Side-chain substitutions in a minibinder against an NlpC/P60 protein

The target was a bacterial NlpC/P60 domain-containing protein, possibly a single domain of a longer chain.

Target sequence: MTSPMRQAIVEEAISWAGTPYHHQACVKGAGTDCGMFLIGVFCGLGIVPKFDPRPYAPHWHLHRGEQKFLQELLQYADPVGEPLPGDIAIFRYGRCDAHGAVVLEWPRIIHAYVGEGVVEADASKGELAERFAGFYRVRGIE

Starting binder, 63 residues: EDYNKMNRSELIAALAVQKRKLADAERRLREAGGSKRAAQEAAQDIELRQNIVKHIRKLLAQQ

Co-folded model of the target and the binder:
């Protein structure tokens, strides 16, 4: 039985579905990127202490700023070997080492993907499977 | 900002704010001169503000 907290994480993440992709935005229904989506879910539920790194310098100058936001979120999480709903899955993309998703029911995930926005995906297929790098569990989730 | 949690009065106020920010971004694009950087930043802000305005209008229409 999935815990109430894990259920809340999954439900919150799904509520972002259809949000367009937009760099450094964190506005459900209007725009988000990969890192801000995860921050929006976990900080929005109070599972991670609220922080908002915005406003920050235009990201076209600070290519690494997007990774820094995700890295800051992962400071509140520990690596785990087996996923549960509400955990974070990490994927490697080019020079960006981290792209993150919320696990719904592995290998089903939800993530903010460039060109698509917030969408569900099957992490066992194609590019995602090739790039999979591990799971993380935010501390305090049972 | 989660506009889904705002009441009608809050959404109306938020819409006015975002329309002003959209107008400001549009001005910045017109005033970018030959600066590719300034034009790109303004264009990105316009797109985001348009999305936010559309989203707020959708929520207001549901009430």
């Amino acid at each position: 039985m999935t815990s109430p907290m894990r259920q809340a994480i999954v439900e919150e993440a799904i509520s972002w579905a259809g949000t367009p992709y937009h760099h450094q935005a964190c506005v459900k229904g209007a725009g988000t990127d990969c890192g801000m989506f995860l921050i929006g879910v976990f900080c929005g539920l109070g599972i991670v202490p609220k922080f908002d790194p915005r406003p920050y310098a235009p990201h076209w100058h600070l290519h690494r700023g997007e990774q820094k936001f995700l890295q800051e979120l992962l400071q509140y999480a520990d690596p785990v070997g087996e996923p549960l709903p509400g955990d974070i899955a990490i994927f490697r993309y080019g020079r960006c080492d981290a792209h993150g998703a919320v696990v719904l029911e592995w290998p089903r995930i939800i993530h903010a993907y460039v060109g698509e926005g917030v969408v569900e995906a099957d992490a066992s297929k194609g590019e995602l499977a090739e790039r999979f790098a591990g799971f993380y569990r935010v501390r305090g989730i049972e | 900002e989660d506009y889904n949690k705002m009441n009608r009065s809050e959404l109306i106020a938020a819409l006015a704010v975002q329309k002003r920010k959209l107008a400001d971004a549009e001005r910045r694009l017109r005033e970018a001169g030959g600066s590719k950087r300034a034009a790109q930043e303004a264009a990105q802000d316009i797109e985001l503000r348009q999305n936010i305005v559309k989203h707020i209008r959708k929520l207001l229409a549901q009430q």

The site lay mostly in the target's loops, around H22 and the stretch from A25 to G31. The starting binder met it with its N-terminal loop and one face of its second helix. All structures and binding outcomes described here were computed rather than measured. Each trial altered the best design so far, called the template, and was compared with it.

Trial 1. L48S was predicted to bind far more weakly than the template. In helix 2, L48 had rested against target H22 and A25, whereas the serine variant could not be placed reliably on the target. A small polar side chain probably could not replace the nonpolar surface that leucine offered these residues.

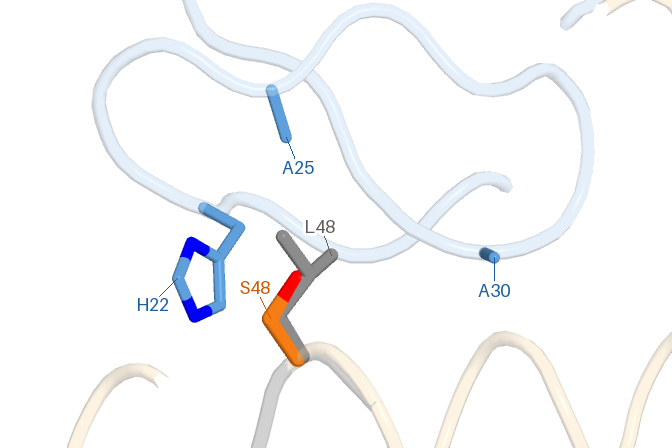
L48S laid onto the template's pose, with the old side chain gray, the new one orange and target H22, A25 and A30 blue. These views use one predicted model apiece and draw its polar contacts as dashes; the description keeps to bonds found in a majority of the models.

Trial 2. In this binder, R57Q did not appreciably alter predicted binding. Neither arginine nor glutamine at this helix 2 position made a lasting contact with the target, which may explain why losing the charge mattered little. The template kept R57.

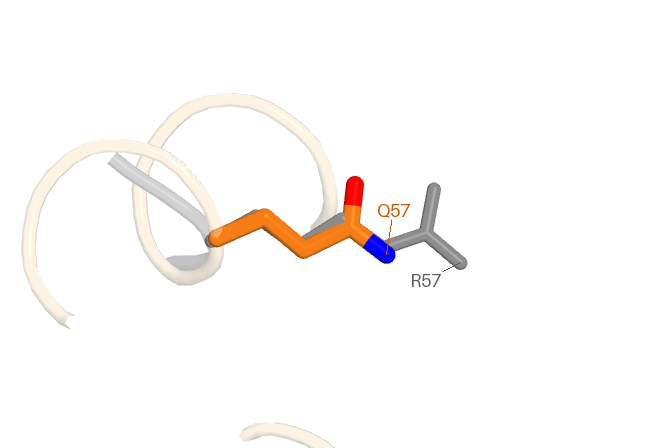
R57Q, with no target residue near enough to be drawn.

Trial 3. In the presence of A43S/E47I, modelled binding appeared enhanced, and both helix 2 substitutions were carried forward. Position 43 had no steady contact before or after. E47 had lain against target H22, which isoleucine only grazed. The contacts did not explain the gain, and neither substitution could be credited alone.

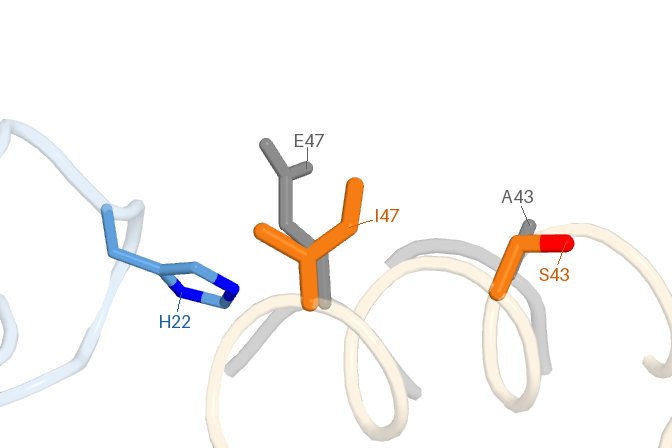
A43S/E47I, shown with target H22.

Trial 4. Binding under H55T was predicted to be impaired. H55, in helix 2, had formed a hydrogen bond to the backbone of target K28 and leaned on G29. Threonine only brushed target K28, G29 and A30, apparently giving up the histidine's interactions without supplying close packing in their place.

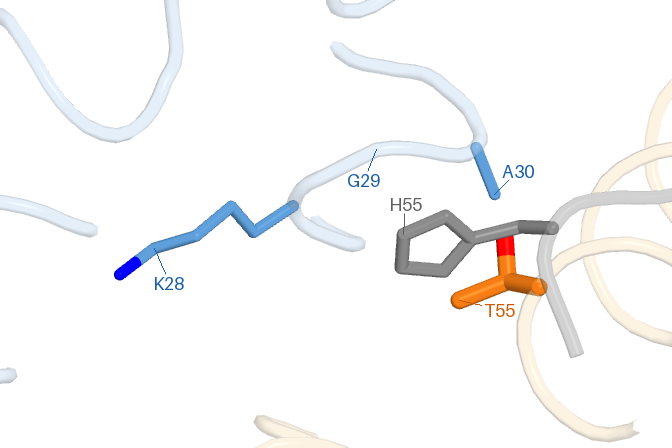
H55T, shown with target K28, G29 and A30.

Trial 5. Q44E was roughly equivalent to the template in computed binding. Both residues made the same hydrogen bond from the backbone of helix 2 to target H22. Because this bond used the binder's main chain, it plausibly tolerated the exchange of an amide for a carboxylate. Q44 was retained.

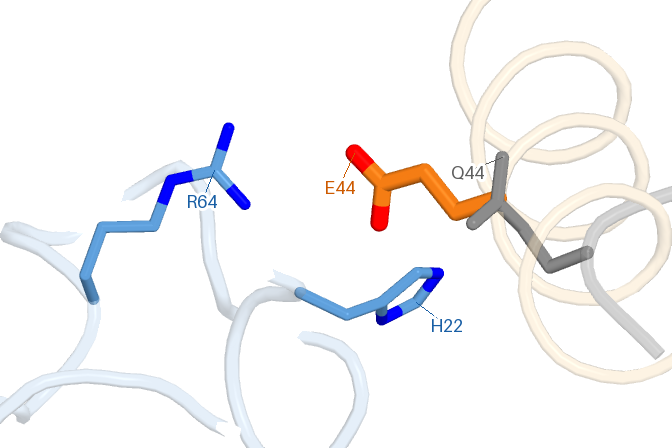
Q44E, shown with target H22 and R64.

Trial 6. In this binder, Y3W sharply reduced predicted binding. Y3, in the N-terminal loop, had packed against target V27, but with tryptophan no dependable bound arrangement emerged. Aromatic character alone was evidently insufficient, perhaps because the larger ring system did not fit.

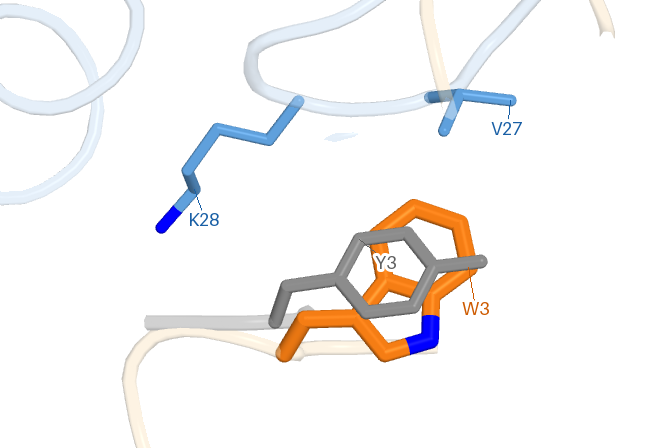
Y3W, shown with target V27 and K28.

Trial 7. In the presence of Y3D, modelled binding appeared greatly diminished. Aspartate put a short, charged group where tyrosine had covered the nonpolar target V27, and the binder's placement again became uncertain. Together with trial 6, this suggested that position 3 needed both a packing surface and a suitable size.

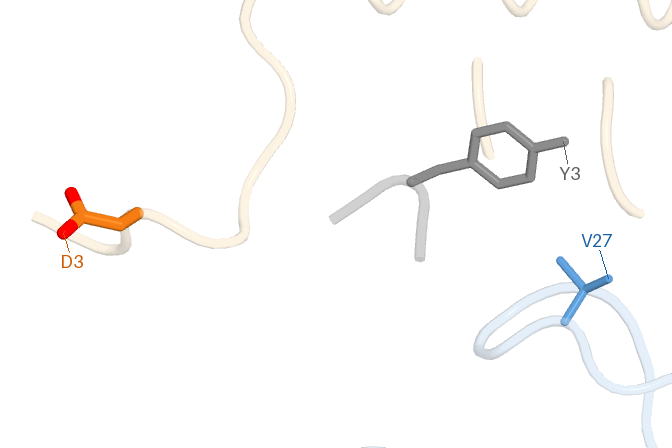
Y3D laid onto the template's pose, with target V27.

Trial 8. Binding under E1M was predicted to improve, and M1 entered the template. Glutamate had only skimmed target C26, V27 and K28. Methionine packed against V27, while its backbone formed hydrogen bonds with the backbones of target C26 and K28. The nonpolar side chain probably helped seat the end of the chain where the two main chains could pair.

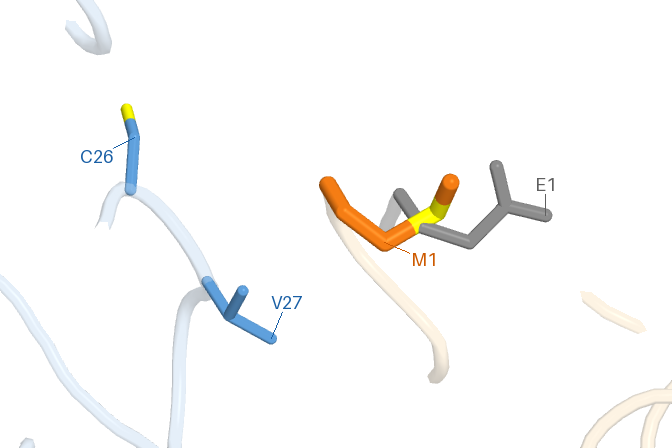
E1M, shown with target C26 and V27.

Trial 9. Compared with the template, D2S gave weaker predicted binding. D2, in the N-terminal loop, had both packed against target K28 and formed a salt bridge with it. Serine kept the packing but lacked the charge, which pointed to the salt bridge as the useful feature.

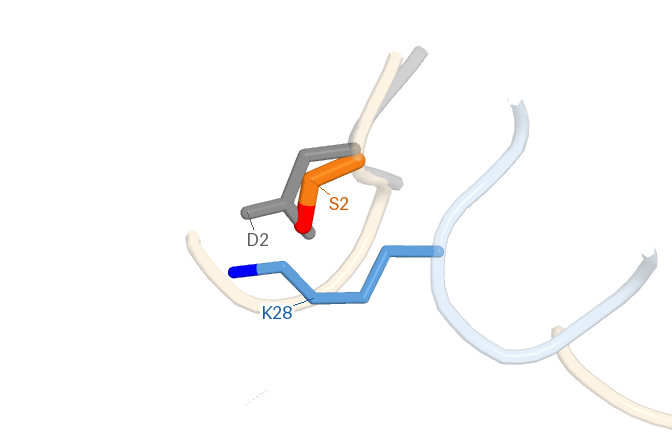
D2S, shown with target K28.

Trial 10. In this binder, N51H greatly reduced computed binding. From helix 2, N51 had sat against target A30 and hydrogen-bonded to its backbone. The histidine variant had no well-defined position on the target. Histidine can also donate a hydrogen bond, but its ring may have been too bulky or poorly angled so near the target's main chain.

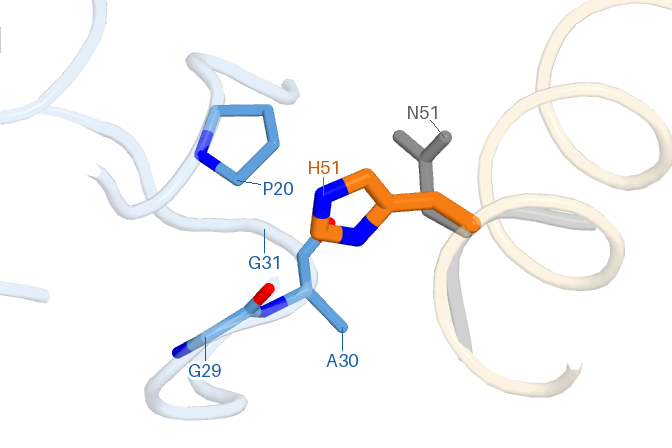
N51H laid onto the template's pose, with target P20, G29, A30 and G31.

Trial 11. In the presence of M1Q, predicted binding appeared diminished. Glutamine made only glancing contact with target C26 and V27, losing both the packing and the backbone hydrogen bonds of methionine. Like the original glutamate, it was similar to methionine in length but polar, supporting the inference that nonpolar character held this terminus in place.

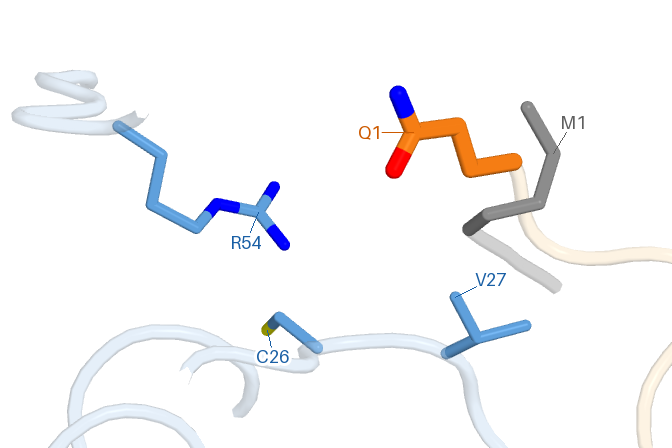
M1Q, shown with target C26, V27 and R54.

Trial 12. Binding under H55V was computed to improve, and V55 was carried forward. Valine gave up the hydrogen bond to the backbone of target K28 but packed against A30 as well as G29. Threonine, of similar shape, had fared worse than histidine, so valine's wholly nonpolar side chain probably made the difference. Elsewhere, binder D2 came close to target E12, a potentially repulsive pairing that did not cancel the gain.

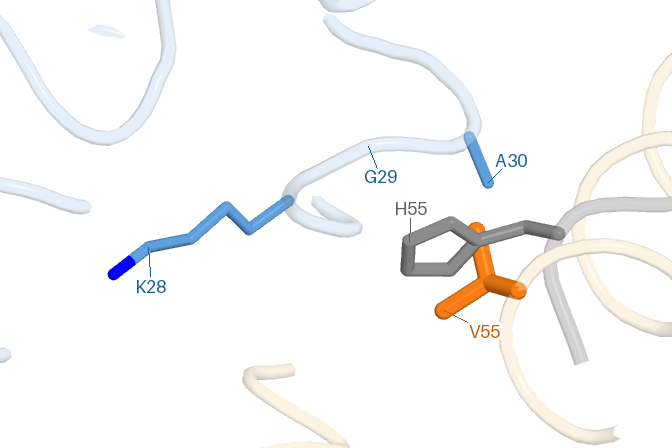
H55V, shown with target K28, G29 and A30.

Trial 13. N4W was predicted to bind more weakly than the template. N4, in the N-terminal loop, had scarcely reached target K28, whereas tryptophan lay against both K28 and G29. However, binder M1 lost its packing against target V27 and its backbone bonds to C26 and K28. The new contacts seemed to come at the expense of more valuable ones.

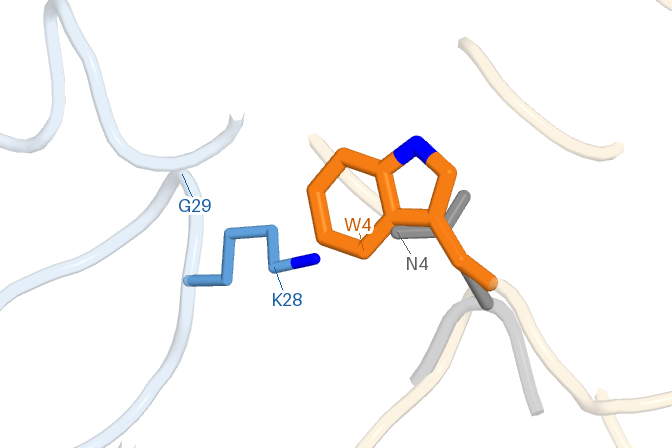
N4W, shown with target K28 and G29.

Trial 14. In this binder, M1D/E41L severely reduced predicted binding. D1 lost the backbone pairing and merely grazed target V27. Binder D2 lost its packing and salt bridge with target K28, along with its proximity to target E12. In helix 2, L41 gave up the faint contact that E41 had made with target W60. The disturbed N-terminal loop was a plausible cause, although neither substitution was tested alone.

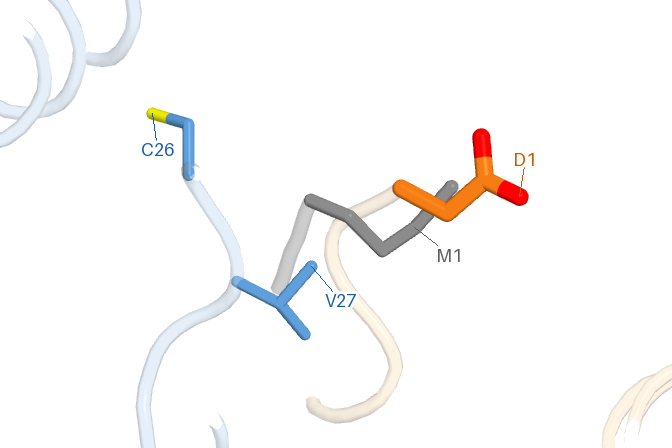
M1D, shown with target C26 and V27.

Trial 15. In the presence of L48I/N51D, modelled binding appeared greatly diminished. L48 had contacted target H22 and A25, and N51 had bonded to the backbone of target A30, but the variant yielded no trustworthy complex. Isoleucine branches closer to the main chain than leucine, and aspartate lacks the donor group of asparagine. Either change, or both, could have spoiled the fit despite conserving size.

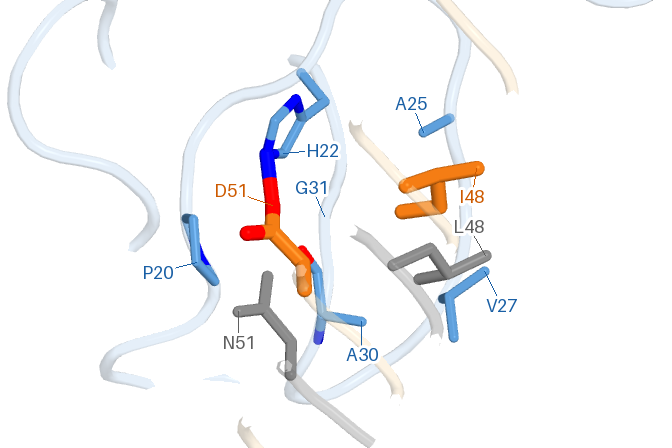
L48I/N51D, shown with target P20, H22, A25, V27, A30 and G31.

Trial 16. Binding under K5F/V55S was predicted to be severely impaired. K5, in the N-terminal loop, had lightly touched target G44, and V55 had covered target G29 and A30. The variant could not be positioned with confidence. A penalty for a small polar residue at 55 would agree with trial 4, but the phenylalanine could also have contributed.

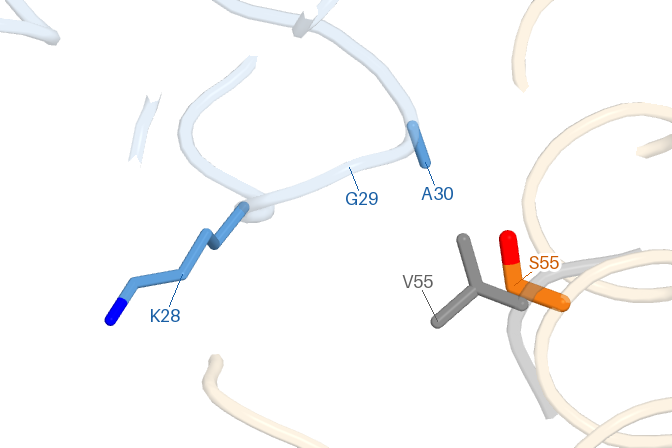
V55S, shown with target K28, G29 and A30.

Trial 17. Against the template, I52V/V55A was far weaker in computed binding. Both helix 2 side chains became smaller. V52 still met target V27 and A30, as isoleucine had, but A55 no longer held contact with target G29 or A30. Alanine was probably too short, although a cost from trimming position 52 could not be excluded.

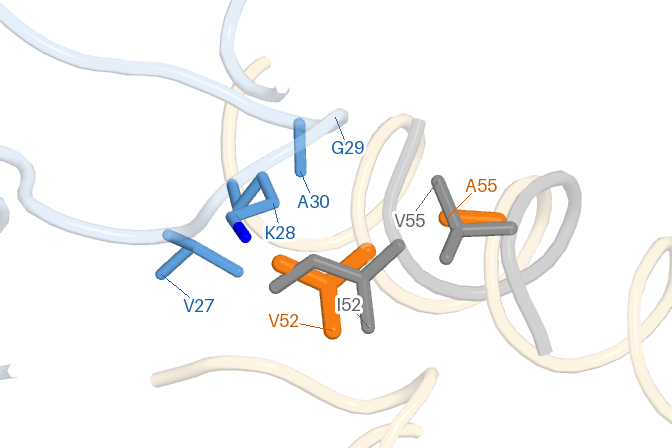
I52V/V55A, shown with target V27, K28, G29 and A30.

The best design overall was the template established in trial 12, carrying E1M/A43S/E47I/H55V. It was predicted to bind far better than the starting binder, and its interface was modelled with confidence.

Final sequence: MDYNKMNRSELIAALAVQKRKLADAERRLREAGGSKRAAQEASQDIILRQNIVKVIRKLLAQQ

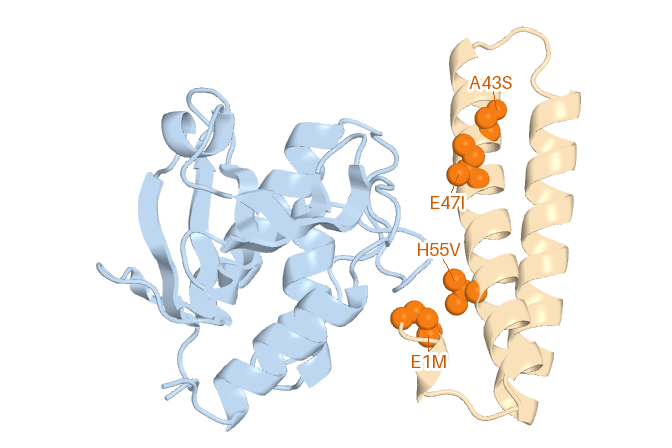
The whole final complex, with the target pale blue, the binder pale orange and the side chains that differ from the start as orange spheres.

The predictions favored a binder that held the target's loops with both its N-terminus and helix 2. At the N-terminus, they favored nonpolar methionine at position 1, packing against target V27 and pairing its backbone with target C26 and K28. An acidic residue at 2 served target K28, and tyrosine at 3 covered target V27. In helix 2, they favored leucine at 48 against target H22 and A25, asparagine at 51 for the backbone of target A30, isoleucine at 52 against target V27 and A30, and compact, nonpolar valine at 55 against target G29 and A30. Position 44 bonded to target H22 through its backbone and accepted glutamine or glutamate, while S43 and I47 were favored as a pair for reasons that remained unclear.

The predictions argued against polar or acidic residues at binder position 1, loss of the charge at 2, tryptophan or aspartate at 3, and bulk at 4 that dislodged the terminus. In the helix, they disfavored serine at 48, histidine at 51 and threonine at 55, as well as jointly reshaping 48 and 51 or jointly shortening 52 and 55.